How does a small protein grip a helical surface that is mostly charge? This site on the ribosome-recycling factor of Limosilactobacillus reuteri is crowded with lysines and arginines, mixed with a few glutamates and little nonpolar surface. Water already solvates such side chains well, so a binder must offer enough to make up for displacing it.

The target sequence is: MATGKQILNEAKDKMAKSGDALRRTLADIRAGRANASLLNGVKVDYYGAPTPLNQVASITIPEARQLLVTPYDESSLDNIEKAIYAANLGLTPQNDGSAIRILIPQLTEERRKELVKDVKAELEKAKVAVRNVRREAMDDLKKGNKDGDFNDDEFHDLEKKVQTETDNGIKNLENIAADKEKELMG

The starting minibinder, 94 residues long, is: SLIAYIRELMSEYGAEIYKQLKAVYGDPEDVVFRFMVHLATQLAAGEENPLELIKNFNPYAQPTEEELEAAKALTDEEFDELMDIFDAAEEAAQ

In silico complex, binder last:
Amino acid sequence: MATGKQILNEAKDKMAKSGDALRRTLADIRAGRANASLLNGVKVDYYGAPTPLNQVASITIPEARQLLVTPYDESSLDNIEKAIYAANLGLTPQNDGSAIRILIPQLTEERRKELVKDVKAELEKAKVAVRNVRREAMDDLKKGNKDGDFNDDEFHDLEKKVQTETDNGIKNLENIAADKEKELMG
Amino acid sequence: SLIAYIRELMSEYGAEIYKQLKAVYGDPEDVVFRFMVHLATQLAAGEENPLELIKNFNPYAQPTEEELEAAKALTDEEFDELMDIFDAAEEAAQ
Repeated sequence: MATGKQILNEAKDKMAKSGDALRRTLADIRAGRANASLLNGVKVDYYGAPTPLNQVASITIPEARQLLVTPYDESSLDNIEKAIYAANLGLTPQNDGSAIRILIPQLTEERRKELVKDVKAELEKAKVAVRNVRREAMDDLKKGNKDGDFNDDEFHDLEKKVQTETDNGIKNLENIAADKEKELMG
Repeated sequence: SLIAYIRELMSEYGAEIYKQLKAVYGDPEDVVFRFMVHLATQLAAGEENPLELIKNFNPYAQPTEEELEAAKALTDEEFDELMDIFDAAEEAAQ
């Protein structure tokens, strides 16, 4: 019967989406290291058009906590500096007349501990989402069995598969969070 | 067991707890699990008035380490049981 497999497949999809959501949420937690992606949203006024920063400058990492933005065209330097300020990233560009240097603040021990707590809180929320999906799926399976859509053997097989997907989903979430905590520690 | 104690308190206070969570947060489903874990940890610390716990509850603040450990210790079946308790409170409030 397609109904039982539909319930299982919808649960698997929703659980995978919870993992994707956790990854996106944790990506916003910055580890205090220089990364060109920190400037991904910066748009520079280039001949009157908003232009992505990486199209008008090279972005390099000369040191672990320093970004170096070197314009391809020196006349763009002031506009690039203005665009970095306007992006409101909490970063202070230092303009030396040829390039812009951005120092990324080192995480204090207190801030690092705070962020680890944030990661753990987001993991707990993601686990709740997976467990709600499991609960809904189990309720749907019970209804289908009561309505005669599948027999007791099919019901127990589907129930076991939903539980396996739940265990896998929880483990996936734990791995995502563990990777982020490792990033914050190192 | 702590779930049995929660069930007993929710049989008495559940309808009012549901109404107050709905009044403050709009859709209690978004916050109910966090509240149930908060309730469990505060009851273990000796607090017995669950209506007062709503006043101090903030689902947008970081959970305490105690709350995270309590949530981690719940089995999937215990999670379902807590959610069933809250569903009964919602029905009683209708």

All structures and outcomes here are a prediction model's presumably sensible guesses, not measurements.

At the start, binder helix 5 presents D76, D80, D84 and D87 to the target's R131, R134 and R135. The binder's F33 and F79 rest against target V128, while L68 and A71 in helix 4 lie against target E124. Throughout, residues numbered above 100 are the target's and the rest are the binder's. Each step applies one or two swaps to the template, meaning the best design so far.

## Step 1: Lengthening an acid

Q: Binder D87, in helix 5, forms a salt bridge with target R135. What does D87E do?

A: D87E scores above the start and becomes the template. The bridge survives, D80 adds a salt bridge and a backbone hydrogen bond to R135, and F79 now touches it too. The extra methylene may let that arginine settle where several binder residues can share it.

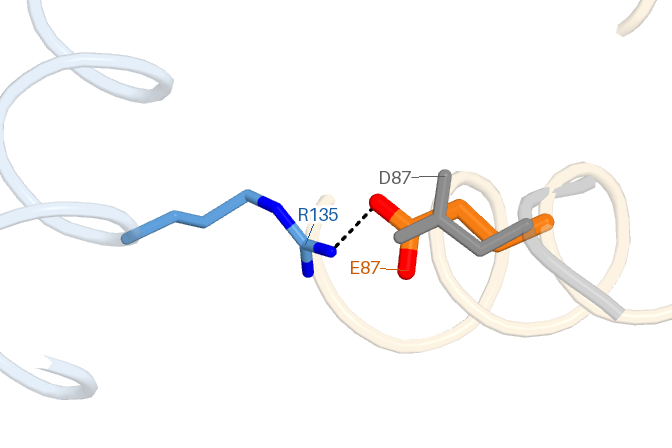
D87E beside target R135, with the old side chain in gray, the new one in orange and the target in blue. The close-ups each come from a single predicted structure, whose polar contacts are dashed; a bond that most other predictions lack is treated as absent in the text.

## Step 2: An amide in helix 2

Q: Binder V32 has no lasting contact with the target. Does V32Q matter?

A: V32Q scores below the template and is dropped. Glutamine finds no steady partner either. Nearby E29 gains a hydrogen bond to target N132, but L68, A71 and F79 each lose some packing, which suggests an indirect effect on how the binder's helices sit.

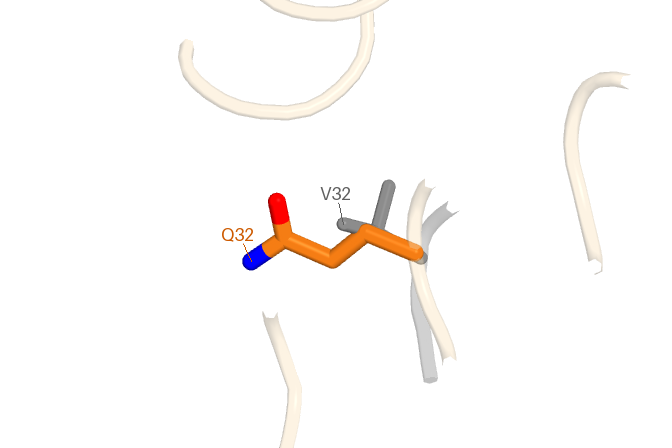
V32Q, with no target residue near enough to draw.

## Step 3: A loop and helix 4

Q: Binder P63 touches target A121 from a loop, and K72 only grazes E124 and K127. How does P63V+K72H fare?

A: The pair is superior by the score, and both swaps are kept. V63 makes a backbone hydrogen bond to target K117, while H72 hydrogen bonds to E124 and K127. Binder D27 and D30 also gain salt bridges to K125. Histidine can both donate and accept hydrogen bonds, which may suit this mixed-charge spot, though this step cannot divide the credit.

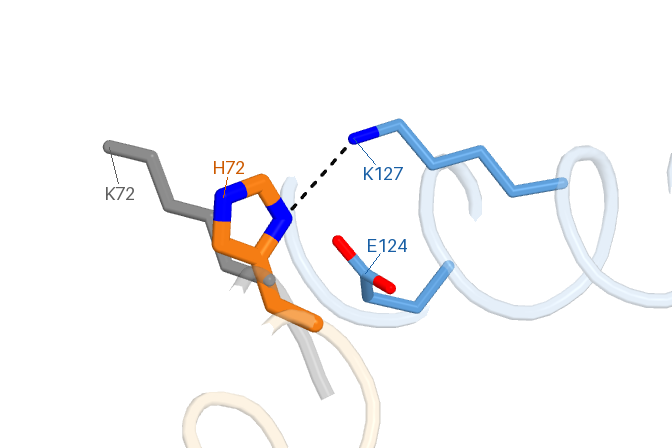
K72H with target E124 and K127.

## Step 4: An acid at position 72

Q: Target K127 lies within reach of binder H72. What follows from H72D?

A: H72D scores far below the template, so histidine stays. The aspartate does bridge to K127, but it puts a negative charge beside E124, formerly a hydrogen-bond partner. The bridges from D27 and D30 to K125 also vanish. Repulsion from one neighbour plausibly outweighs attraction to the other.

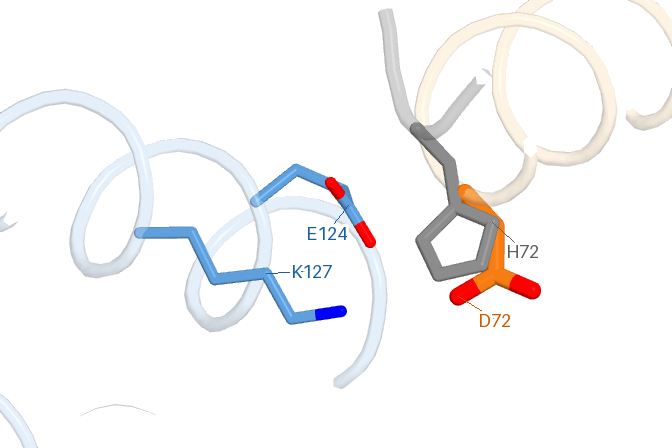
H72D with target E124 and K127.

## Step 5: Resizing two leucines

Q: Binder L68 lies against target K120, A121 and E124, and loop residue L74 makes a backbone hydrogen bond to R131. What about L68V+L74W?

A: By the score it is far inferior, and it is discarded. The binder can no longer be placed reliably on the target, leaving no new contacts to read. Valine may be too short, or tryptophan too bulky for the loop, but the two effects cannot be separated.

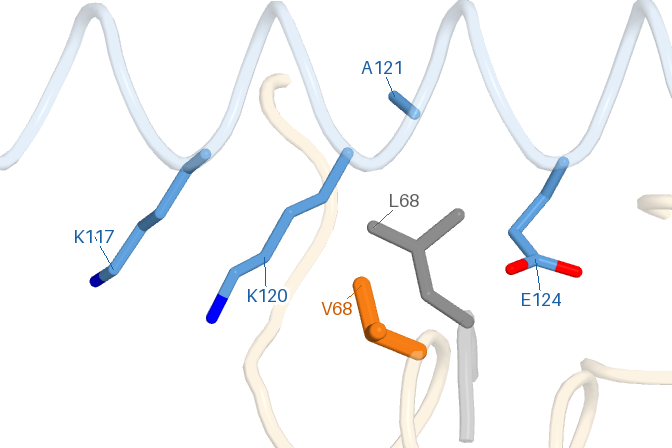
L68V with target K117, K120, A121 and E124.

## Step 6: An acid and a ring

Q: Binder M83, in helix 5, leans on target N132 and R135. How does L74E+M83Y compare?

A: It scores far below the template, and neither swap is kept. Again the prediction settles on no dependable arrangement, so contacts cannot explain the result. A glutamate near R131 sounds attractive, but L74's bond there is a backbone one, and its side chain may serve to hold the loop in shape. Tyrosine could also be responsible.

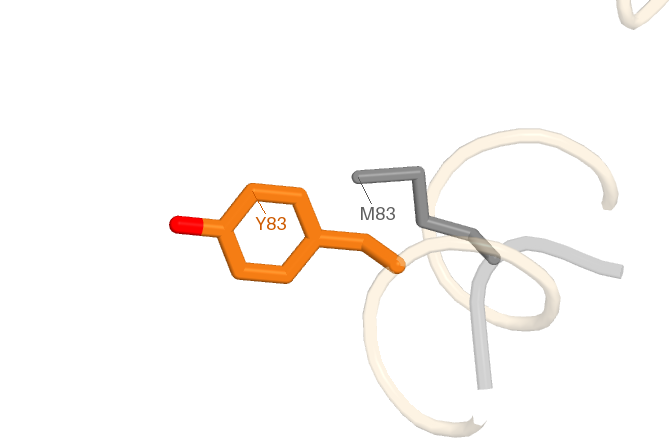
M83Y, with the old binder overlaid on the new pose and no target residue near enough to draw.

## Step 7: Tryptophan at position 76

Q: Binder D76, in helix 5, bridges to target R131 and R134. What happens with D76W?

A: D76W scores about level with the template, which is retained. The ring gives up the bridges and lies against R131, R134 and T166, while V63 loses its bond to K117. Arginine offers a flat face as well as a charge, so packing may roughly repay the lost ion pairs.

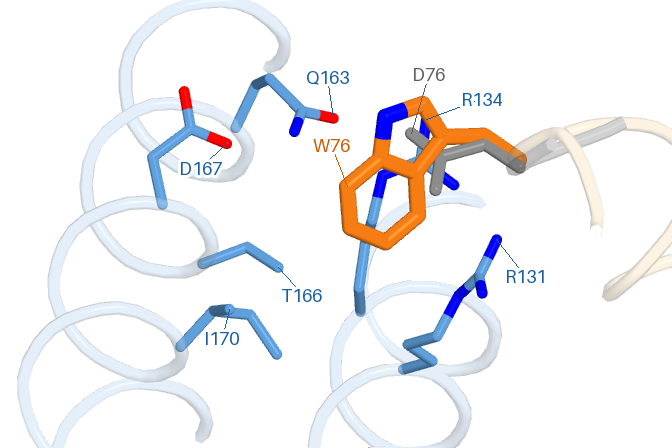
D76W among target residues including R131, R134 and T166.

## Step 8: Tryptophan at position 29

Q: Binder E29, in helix 2, only brushes target K125. What does E29W bring?

A: E29W is far inferior by the score and is set aside. The ring finds no stable contact, and D27 and D30 lose their bridges to K125. E29 may help maintain an acidic patch facing that lysine, or the added bulk may displace its neighbours.

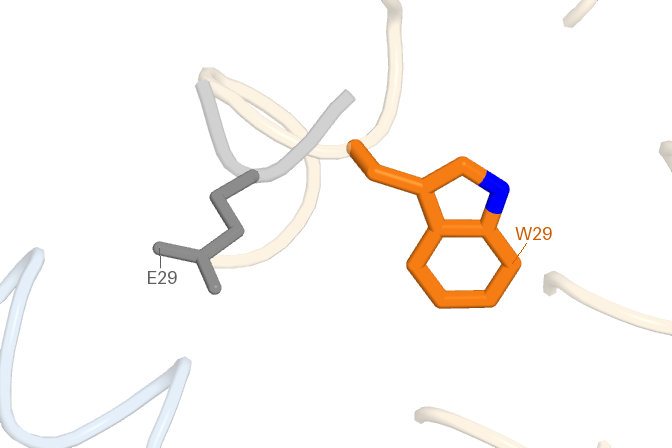
E29W, with the old binder superimposed on the new pose and no target residue within drawing range.

## Step 9: Exchanging leucine and glutamate

Q: L74E+E87L adds an acid to the binder's loop and removes one facing target R135. How does the trade turn out?

A: The pair scores far below the template and is rejected. No trustworthy pose emerges to show what becomes of the old bonds to R131 and R135. Every variant lacking L74 shares this fate, which casts suspicion on replacing it, although each carries a second swap.

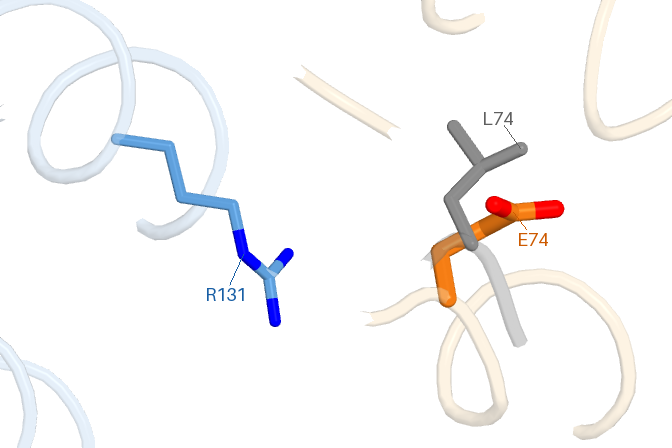
L74E with target R131.

## Step 10: Leucine in helix 4

Q: Binder A71 now scarcely reaches target E124 and R131. What is the effect of A71L?

A: A71L scores above the template and is carried forward. Leucine reaches target V128, one of the site's few nonpolar side chains. Covering it appears to be worth more than what is lost: the hydrogen bonds from V63 to K117 and from H72 to K127, and L68's contact with K120.

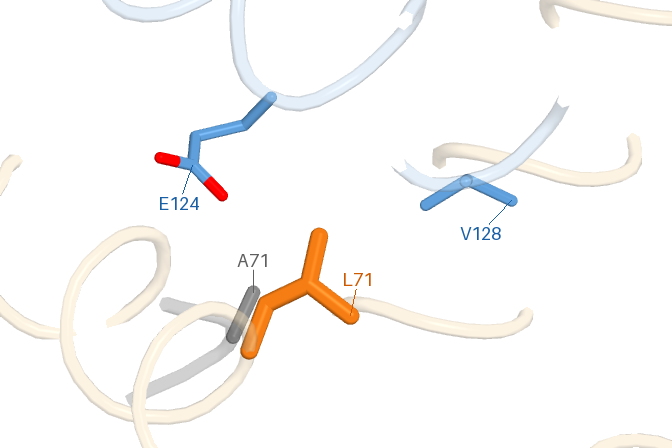
A71L with target E124 and V128.

## Step 11: Glutamate at position 76

Q: In this template, binder D76 bridges to target R131 and rests against R134. Does D76E change the standing?

A: The score is essentially unchanged, so D76 stays. Glutamate adds a bridge to R134 and a hydrogen bond to Q163, but it also approaches the target's acidic D167. The attractions and the repulsion may cancel.

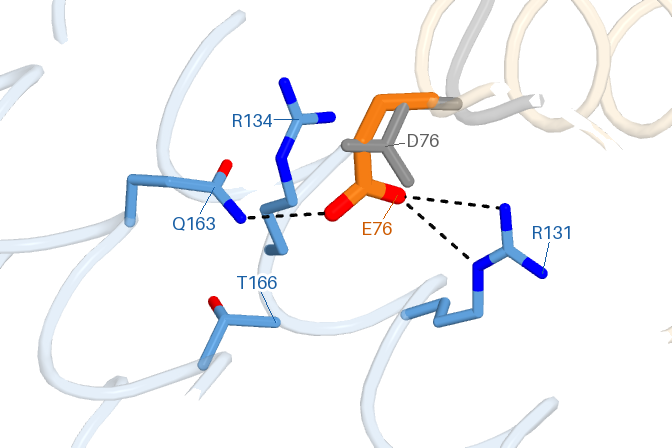
D76E with target R131, R134, Q163 and T166.

## Step 12: Tryptophan at position 80

Q: Binder D80 bridges to target R134 and touches R135. How does D80W do?

A: D80W is inferior by the score and is not adopted. The ring spreads over R135, M138 and K142, but the bridge is gone and D76 no longer rests against R134. Here, unlike at position 76, new packing does not seem to replace the charge.

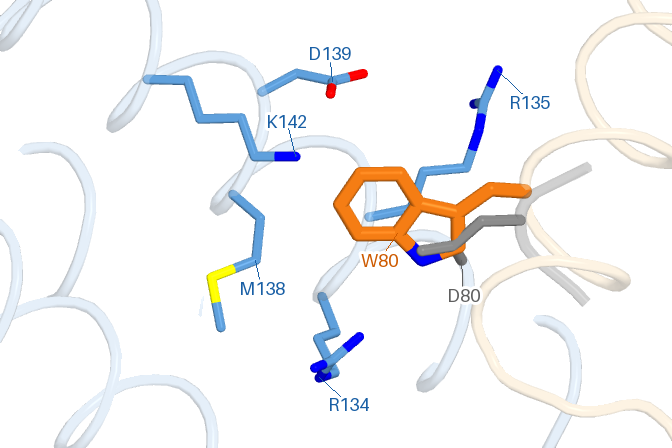
D80W with target R134, R135, M138, D139 and K142.

## Step 13: Alanine in helix 5

Q: Binder D84 forms a salt bridge with target R135. What comes of D84A?

A: D84A roughly ties with the template, which remains in place. Alanine hardly reaches R135, but D80, M83 and E87 still attend to that arginine, probably making this bridge dispensable.

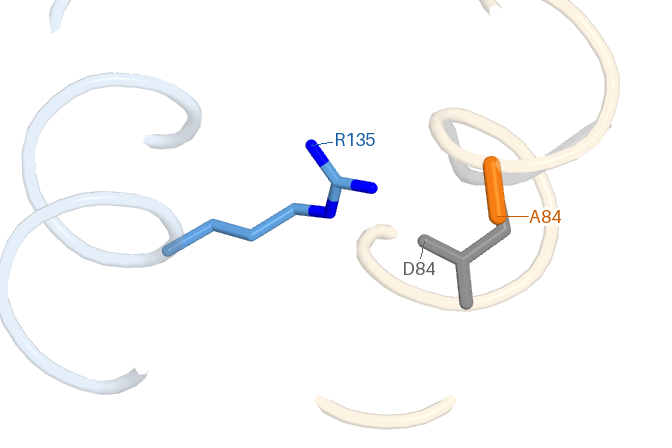
D84A with target R135.

## Step 14: Tryptophan at position 32

Q: Binder V32 now just grazes target V128. Where does V32W land?

A: It lands below the template on the score, and valine stays. Tryptophan gains packing against A129 and N132, so the contacts do not explain the drop. Since glutamine also scores lower, the position may prefer a compact side chain.

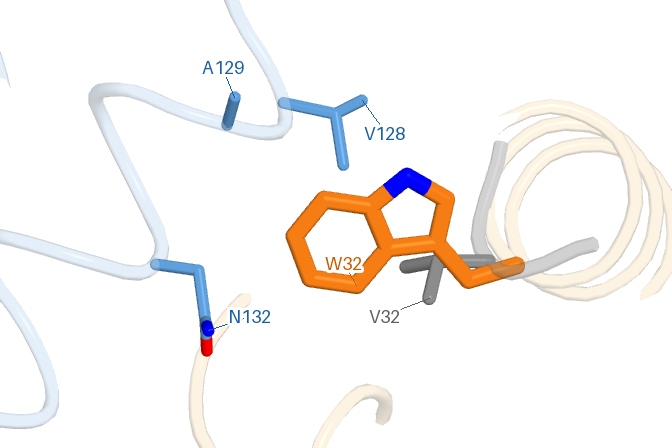
V32W with target V128, A129 and N132.

## Step 15: Positions 30 and 72

Q: Binder D30 bridges to target K125, and H72 now only skims E124, K127 and R131. What does D30Y+H72K do?

A: The pair scores on a par with the template and is not taken up. Y30 lies against K125 in place of the bridge, K72 rests on E124, and binder E65 gains a bridge to K120. A tie could mean two neutral swaps or two opposing ones.

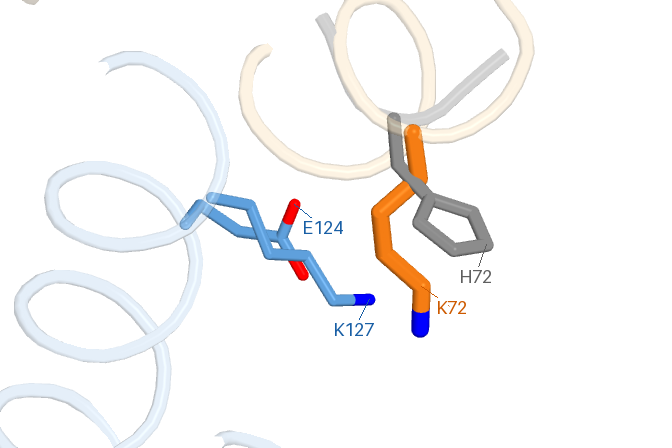
H72K, made together with D30Y, shown with target E124 and K127.

## Step 16: Lysine at position 72

Q: What happens when the same template receives H72K alone?

A: H72K is far inferior by the score, so histidine is retained. Lysine makes only glancing contact with target E124, and the binder shifts. D27 loses its bridge to K125, and F33 moves from E124 and K125 onto V128. A positive charge may sit poorly near K127. Comparison with step 15 suggests that Y30 offsets the penalty, though D30Y is never tried alone.

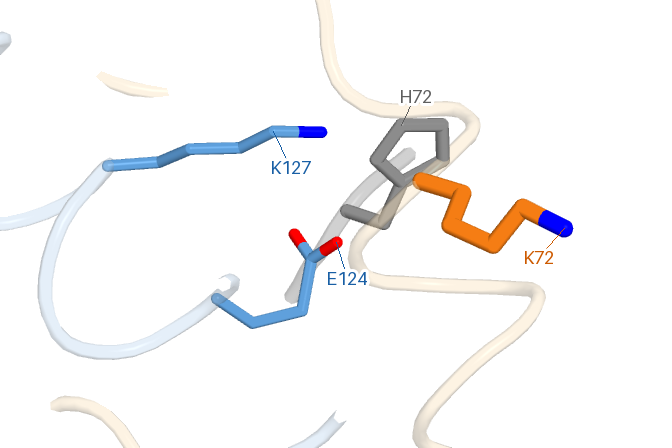
H72K with target E124 and K127.

## The resulting design

The best design comes from step 10 and carries P63V+A71L+K72H+D87E. It scores far above the start, and its interface is predicted with confidence.

Its sequence is: SLIAYIRELMSEYGAEIYKQLKAVYGDPEDVVFRFMVHLATQLAAGEENPLELIKNFNPYAQVTEEELEALHALTDEEFDELMDIFEAAEEAAQ

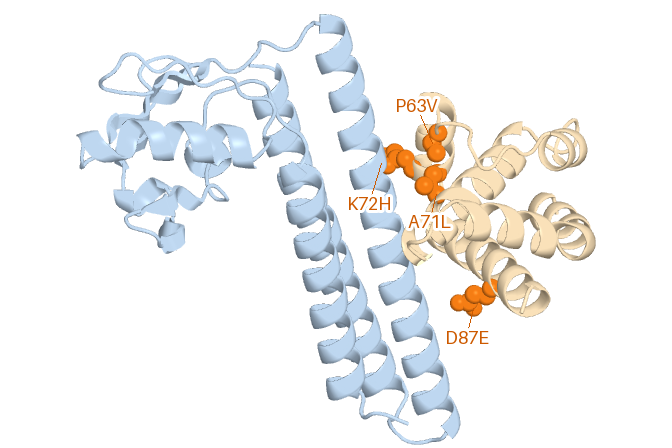
The whole final complex, with the target in pale blue, the binder in pale orange and the side chains that differ from the start as orange spheres.

## What this target asks of a binder

The predictions favor a nonpolar centre flanked by acids. Binder L71 and F79 cover target V128, while F33, L68 and M83 lie along the surrounding side chains. On one flank, binder D27 and D30 pair with target K125. On the other, helix 5 meets R131, R134 and R135, with aspartate preferred to tryptophan at 80 and glutamate to aspartate at 87. There is more freedom at 76, which accepts glutamate or tryptophan, and at 84, which accepts alanine.

At binder position 72, near the target's opposite charges E124 and K127, the predictions favor histidine over a lone swap to either aspartate or lysine. They also argue against larger side chains at 32, against tryptophan at 29 and, less certainly, against replacing L74 in the loop that makes backbone hydrogen bonds to target R131.